Designing a minibinder against a STAS domain protein

The target was a STAS domain-containing protein from Nitrosomonadales.

Target sequence: MMKDMILRDGNRLIVSGAVTIENVVKLTELGSAMLNQEDWVIDMQQVTEVDSSAVSMLLEWQRRAHRQNGQIQFANLPEALKSLAQLYGVSELIPMG

Starting binder sequence: SMAETQYELLSGFGELLGYAVKFNPKMRPKAKEIIKKFVETIDPEDIDDDLQEEIDEVQAMFA

Structure prediction before any mutation:
Amino acid sequence: MMKDMILRDGNRLIVSGAVTIENVVKLTELGSAMLNQEDWVIDMQQVTEVDSSAVSMLLEWQRRAHRQNGQIQFANLPEALKSLAQLYGVSELIPMG
Amino acid sequence: SMAETQYELLSGFGELLGYAVKFNPKMRPKAKEIIKKFVETIDPEDIDDDLQEEIDEVQAMFA
Repeated sequence: MMKDMILRDGNRLIVSGAVTIENVVKLTELGSAMLNQEDWVIDMQQVTEVDSSAVSMLLEWQRRAHRQNGQIQFANLPEALKSLAQLYGVSELIPMG
Repeated sequence: SMAETQYELLSGFGELLGYAVKFNPKMRPKAKEIIKKFVETIDPEDIDDDLQEEIDEVQAMFA
């Protein structure tokens, strides 16, 4: 499974592996197709690599959830991703539970 | 759709990088390179008129 990079466990999506400019479009589509409830936790403990595109992906998932009156919380964000969010001034837009 | 997601991610990149360059102008060359790399991941056959317009607009932001 692709297929295995995003796995659903109830209202929790588990993201694994690299989230980089090379795969971010497909990962964004995959996660969006799974976001079919009001509230989600996106667990990133198993993410091994990120670049700036990962920030764009998280914000796009936030926007899509918001359009459906849902909420997303992000858990176990990699430190590199937190640093990038601060660099872009969007840390307040990425709720960390 | 894939094209819609490409459009929205690119638009979001433009906003994120625009913010970064506004407060750190020396990041402009890096922002141009990041956008160029993102566009290079898109198969030219998948670029519709809307996506091409967004590519042009975002690239112009950092020209």

All structures and binding effects described here were predicted by computation, and none was measured.

The first design combined F13N and F38A. Relative to the starting binder, these mutations made the predicted interaction far weaker. Binder F13, on helix 1, had rested against target S52 and S53, while binder F38, on helix 2, had covered target I21 and V25. The variant could not be placed reliably on the target. Removing both aromatic rings probably cost too much nonpolar contact, though their shares could not be separated. Neither mutation was kept.

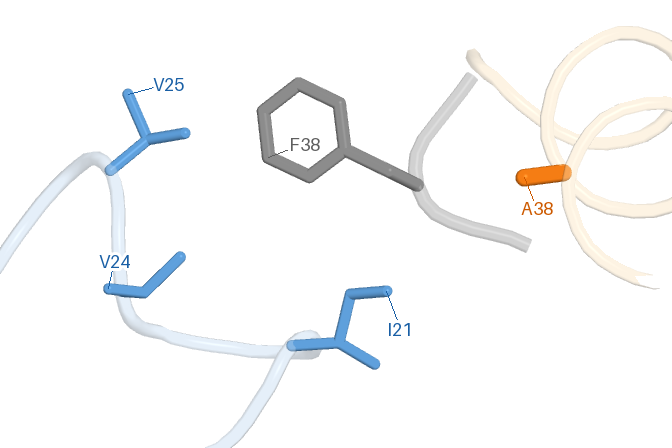
F38A laid onto the earlier pose near target I21, V24 and V25, with the old side chain gray, the new one orange and target residues blue. These views use one predicted model apiece and draw its polar contacts as dashes; the description keeps to bonds found in a majority of the models.

The next design, S1T with L16A, gave a predicted loss of affinity. Binder S1 had only grazed target E29, whereas binder L16 had sat among target V55, S56, Y88 and V90. No dependable bound structure emerged, but the likelier cause was that alanine was too short to fill this largely hydrophobic patch. The starting binder remained the best design so far.

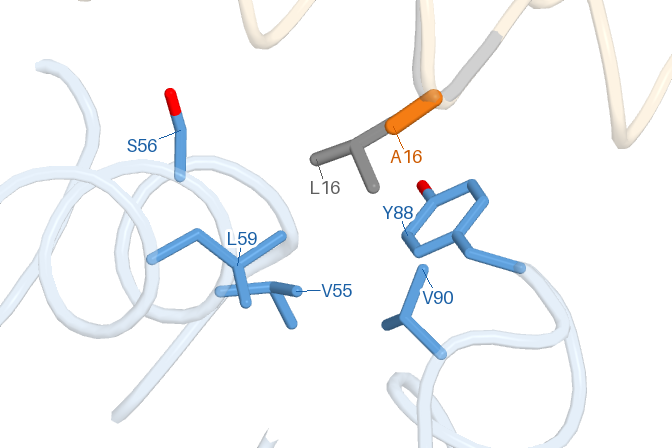
L16A laid onto the earlier pose, with target V55, S56, L59, Y88 and V90.

The predicted effect of L9E with K37E was that binding became much weaker. Binder L9 had nestled among target V24, V25, T28, S56 and E60, while binder K37 had hardly reached target I21. The variant's placement was uncertain. A glutamate at position 9 would have buried a charge among nonpolar groups and close to target E60, a plausible reason for the loss. Both mutations were dropped.

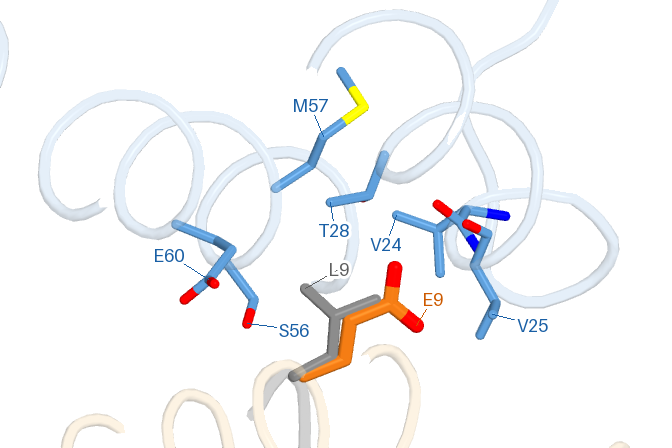
L9E laid onto the earlier pose, with target V24, V25, T28, S56 and E60.

The binder bearing E8G and Y19R was predicted to hold the target far better than the starting binder did. Binder E8 had pressed against the like-charged target E60. Glycine removed that side chain, and its backbone formed a hydrogen bond to target R63. At binder position 19, tyrosine had touched target Y88 and G89, whereas arginine lay along target V90 and L93. Binder L9 also reached target M57, binder F13 reached target S56, and binder E15 formed a salt bridge with target R63. Relief of charge repulsion may have let the helix settle more closely, but either mutation could have contributed. Both were carried forward.

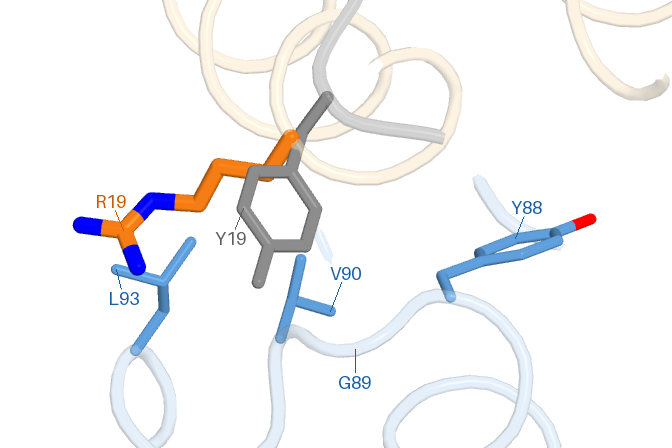
Y19R beside target Y88, G89, V90 and L93.

Compared with this new best design, M2F with R19L weakened the modelled interaction. Phenylalanine at binder position 2 kept the contact with target V25 and added K26 and E29. Leucine at position 19 still touched target V90 but no longer reached L93. The loss of arginine's length or charge may have outweighed the broader contact at position 2. The binder kept M2 and R19.

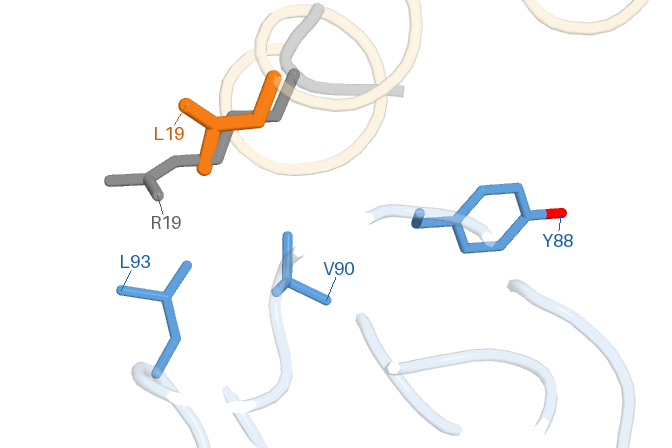
R19L beside target Y88, V90 and L93.

Pairing L9Y with E15Y led to a large predicted drop in affinity. Binder L9 had fitted among target V24, V25, T28, S56 and M57, and binder E15 had paired with target R63. The variant had no trustworthy pose. Tyrosine was probably too bulky for the site around position 9, and at position 15 it could not form the salt bridge. Neither was retained.

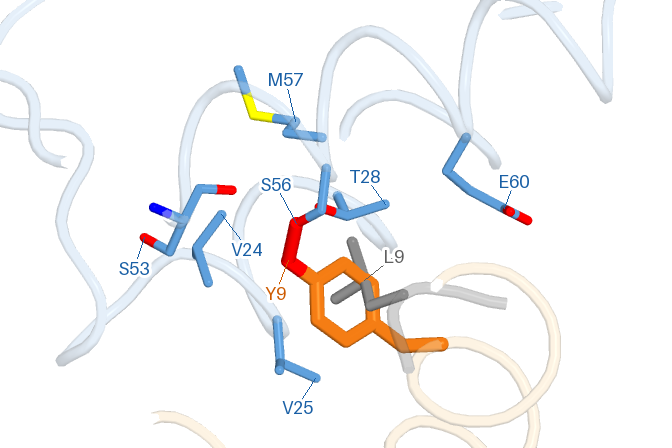
L9Y with target V24, V25, T28, S56 and M57.

The expected effect of F13L with F23K was binding of about the same strength. Leucine at binder position 13 kept the contacts with target S53 and S56 and added S52, suggesting that a ring was not essential there. Binder F23 had touched target G89, while the lysine only brushed target Q86 and L87. Binder M2 lost target V25, binder R19 lost target L93, and the binder's E15 salt bridge disappeared, all without a clear net cost. The best design so far was unchanged.

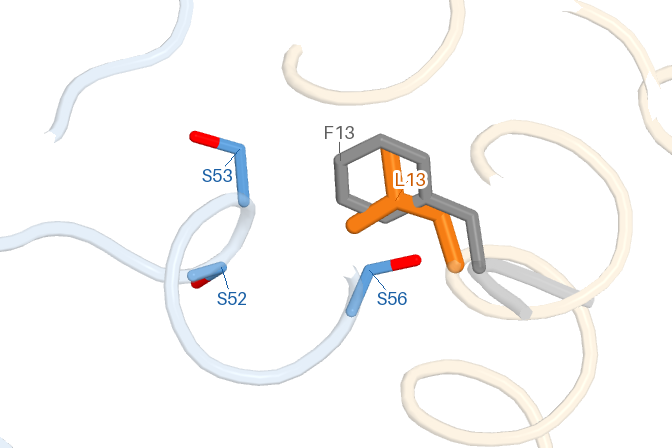
F13L beside target S52, S53 and S56.

With Q6A and F13L, the binder was predicted to stick about as well as the best design so far. Alanine gave up most of the glutamine's contact with target V25, and the leucine lay against target S52 instead of S53 and S56. Binder M2 gained target K26 and binder F38 gained target V24, perhaps offsetting the loss of the binder's E15 salt bridge and of its R19 contact with target L93. The pair was not adopted.

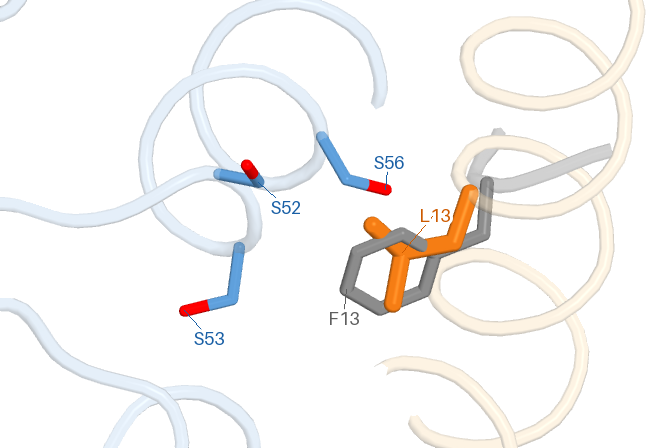
F13L with target S52, S53 and S56.

Together, G12A, F13D, R19S and K37Y made the computed interaction far weaker than that of the best design so far. Binder G12 had lain just within reach of target S56, L59 and R63, and binder K37 had rested on target I21. With no reliable pose, several explanations remained open. Alanine might have crowded the target helix, aspartate put a charge where a ring had met target S53 and S56, and serine was probably too short to span target V90 and L93. All four mutations were discarded.

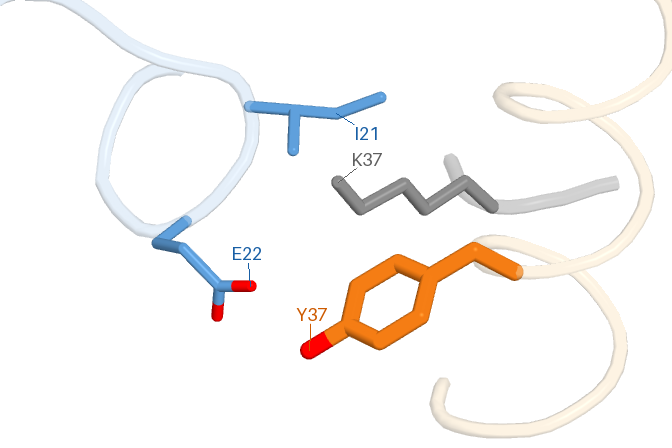
K37Y laid onto the earlier pose, with target I21 and E22.

The design carrying M2N and T5E showed a large loss of predicted affinity. Binder M2 had touched target V25, and binder T5 had lain against target V25, T28 and E29 while hydrogen bonding to E29 and R64. The new binding mode was unresolved. Glutamate would have brought a negative charge up to target E29, and asparagine would have offered target V25 less nonpolar surface. Neither mutation was kept.

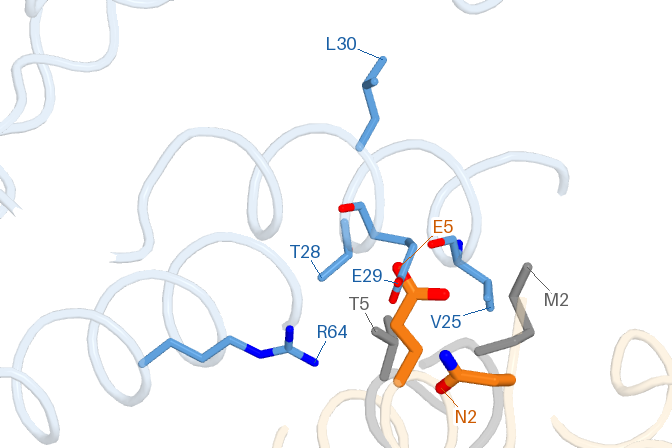
T5E and M2N laid onto the earlier pose, with target V25, T28, E29 and R64.

The computed effect of Q6A, F13L, L16I and T41N together was that binding became stronger. Binder L16 had contacted target V55, Y88 and V90, whereas isoleucine contacted V55, S56, L59 and V90. Binder A6 met target V25, binder L13 met target S52 and S56, and binder N41 only skimmed target I21 and E22. Elsewhere, binder K37 gained a salt bridge with target E22 as binder E15 lost its own. Since Q6A with F13L had made little difference, the gain probably involved the other mutations. A better fit of the beta-branched isoleucine was plausible, though it was not tested alone. All four were carried forward.

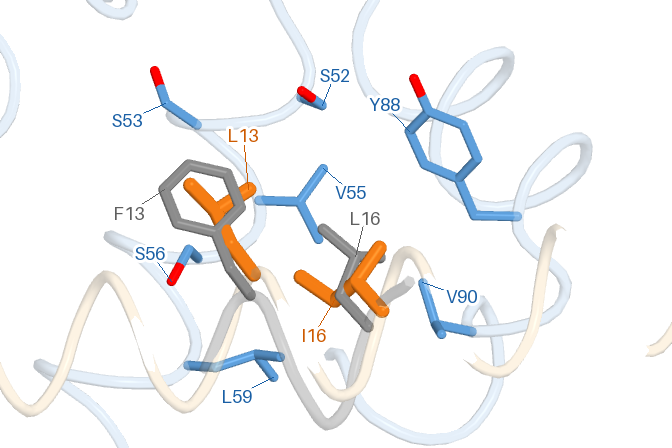
L16I and F13L with target S52, V55, S56, L59, Y88 and V90.

The binder bearing T5V and A60K was predicted to stick less well than this updated design. Valine, nearly the same shape as threonine, still touched target V25, T28 and E29, but lacked the hydroxyl for hydrogen bonds to target E29 and R64. Binder position 60, on helix 3, had no lasting target contact before or after, so the missing hydrogen bonds were the likelier cause. Both mutations were dropped.

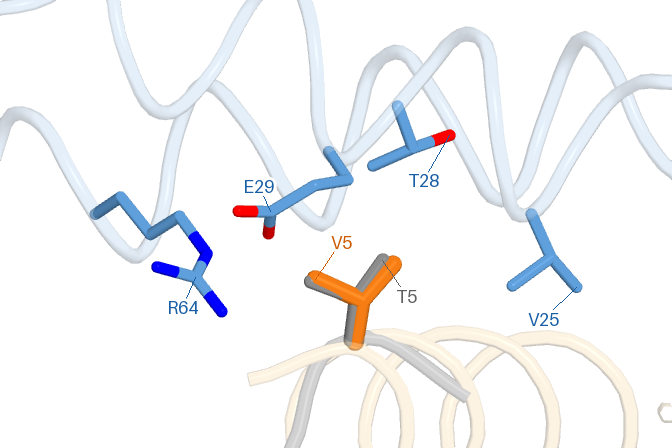
T5V beside target V25, T28, E29 and R64.

Relative to the best design so far, T5N with G8E made the predicted interaction much weaker. Asparagine preserved the hydrogen bonds to target E29 and R64 but lost target V25, as did binder M2. Glutamate at binder position 8 again sat close to target E60. Repulsion there would agree with the earlier result for the design containing E8G, although poorer packing at position 5 may have shared the blame. T5 and G8 stayed in the binder.

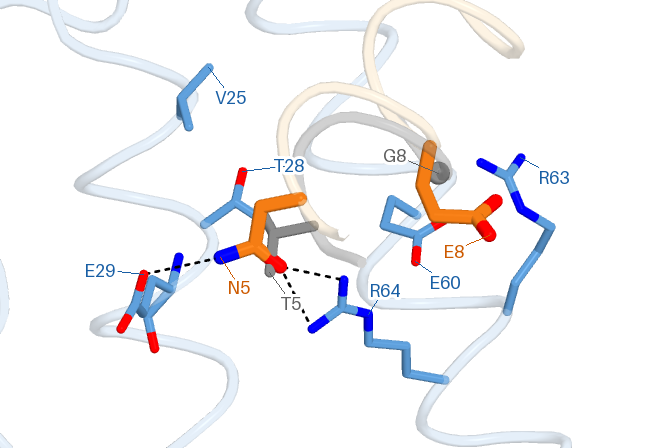
T5N and G8E with target V25, E29, E60, R63 and R64.

The combination of E4L and N41Q left predicted affinity about level. Binder position 4 remained at the fringe, scarcely meeting target R64. Glutamine at position 41 reached target E22, but binder K37 lost both its salt bridge to that residue and its contact with target I21, and binder A6 lost target V25. These shifts apparently mattered little overall, and the mutations were not retained.

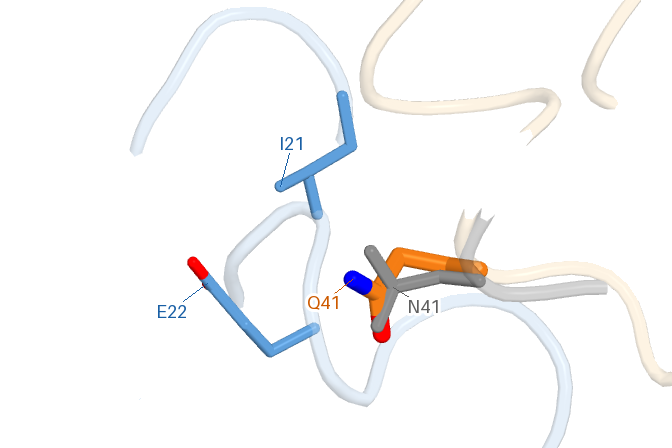
N41Q beside target I21 and E22.

The expected effect of M2E, G8S, L9Y and I16R was that binding became far weaker. The binder shifted on the target. Its residue 9 left the site around target V24, V25 and M57 for Q62 and R63, and its residue 16 moved to target L93. Glutamate at position 2 found no steady partner, serine at position 8 only grazed target R67, and binder T5 lost its hold on target V25, T28 and E29. The hydrophobic sites probably could not accept this much bulk and charge. The design was set aside.

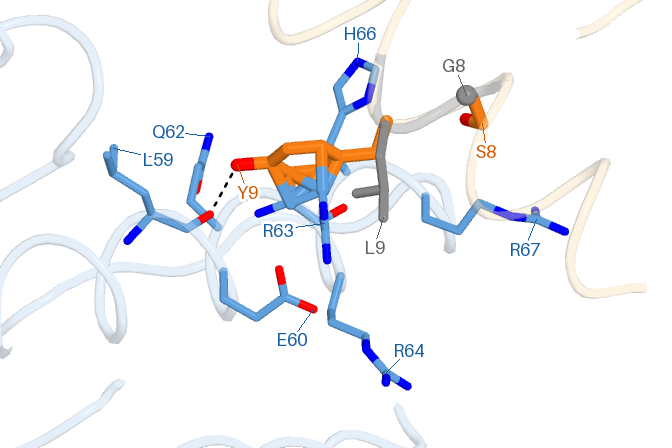
L9Y and G8S, with the old binder laid onto the new pose, near target E60, Q62, R63 and R67.

Carrying I16R and K37I, the binder was predicted to stick far worse than the best design so far. Arginine touched target V55 and Y88 and hydrogen bonded to S56, but gave up L59 and V90. Isoleucine at position 37 kept target I21 without the salt bridge to E22. Binder M2 and T5 also lost target V25, and binder G8 lost its hydrogen bond to target R63. The new hydrogen bond probably could not pay for placing a charge in a hydrophobic patch. Neither mutation was kept.

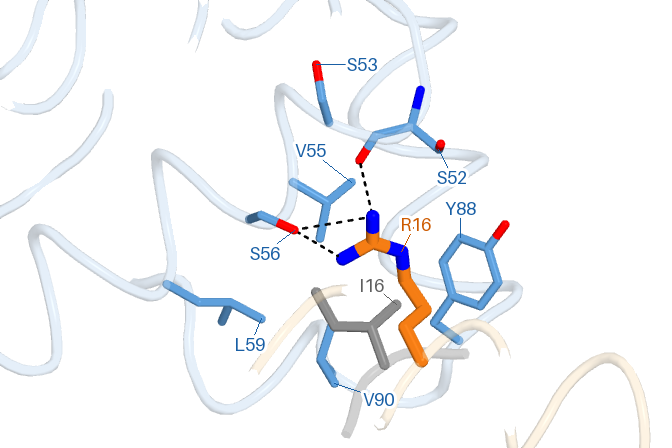
I16R among target V55, S56, L59, Y88 and V90.

Against the best design so far, L17M with F23K strengthened the modelled interaction. Neither old side chain had made steady contact in that design. The flexible methionine now lay against target Y88, and the lysine donated a hydrogen bond to the backbone of target Q86. F23K had earlier appeared in a design with no clear gain, where it barely reached Q86, so its value may have depended on its surroundings. Both mutations were carried forward.

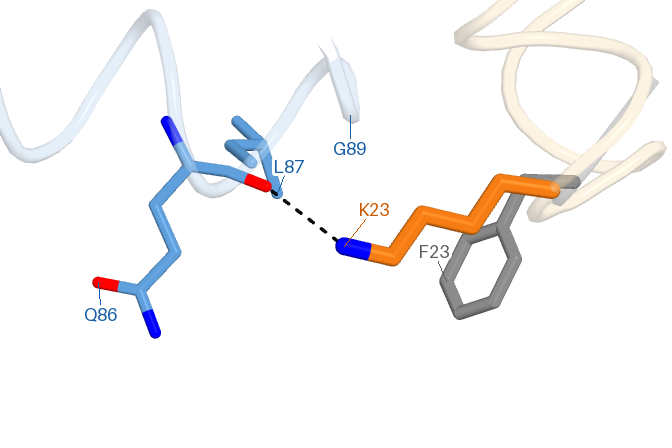
F23K beside target Q86, L87 and G89.

The design with M17L, I34D, Q59K and A60E came out roughly equal in predicted affinity. Leucine at binder position 17 only brushed target S52 and Y88. Aspartate at position 34 replaced isoleucine's packing against target S52 with a hydrogen bond and touched target I21, which binder F38 lost. Binder S1 also lost its backbone hydrogen bond to target E29, while binder positions 59 and 60 remained without steady contacts. The effects may have been small or may have cancelled, and none of these mutations was adopted.

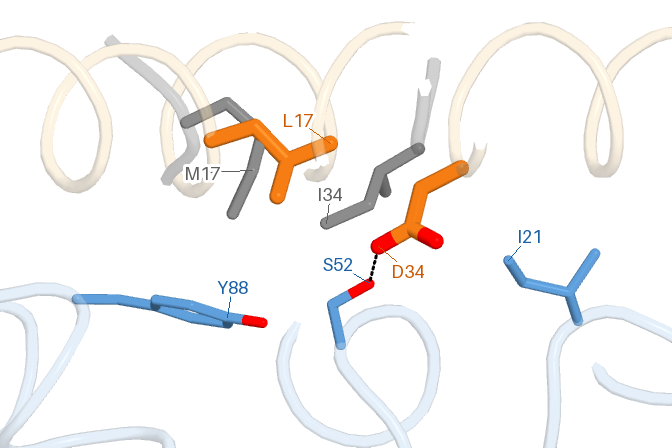
I34D and M17L with target I21, S52 and Y88.

The best design overall therefore carried Q6A, E8G, F13L, L16I, L17M, Y19R, F23K and T41N. It was predicted to bind far better than the starting binder, and its interface was modelled with confidence.

Final binder sequence: SMAETAYGLLSGLGEIMGRAVKKNPKMRPKAKEIIKKFVENIDPEDIDDDLQEEIDEVQAMFA

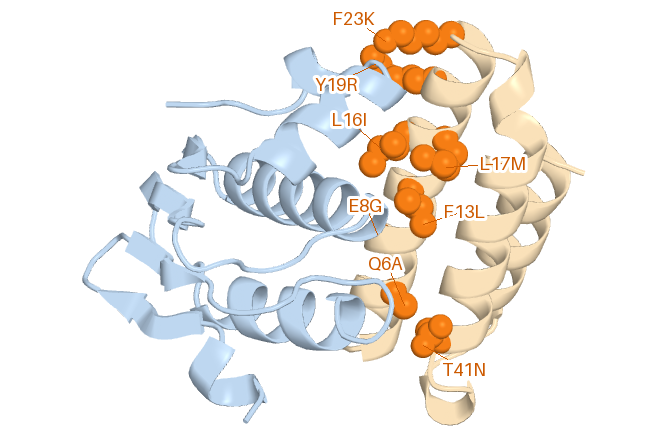
The final complex, with the target pale blue, the binder pale orange and the side chains that differ from the start as orange spheres.

The predictions favored an interface carried mainly by binder helix 1, with nonpolar side chains along its middle. These were leucine at position 9 against target V24, V25 and M57, leucine or phenylalanine at 13 beside target S52 and S56, and isoleucine at 16 against target V55, L59, Y88 and V90. Threonine suited position 5, where it combined packing on target V25 with hydrogen bonds to E29 and R64, and glycine suited position 8 near target E60.

Around this core, the favored binder had M2 against target V25, M17 against target Y88, R19 along target V90 and L93 with a salt bridge to E92, and K23 reaching the backbone of target Q86. From helix 2, binder F38 covered target I21, V24 and V25, and binder K37 paired with target E22. The predictions disfavored designs with acidic residues at binder positions 5 or 8, tyrosine or glutamate at 9, small polar or acidic residues at 13, and alanine or arginine at 16. Because mutations always came in groups, these preferences for individual positions remained inferences.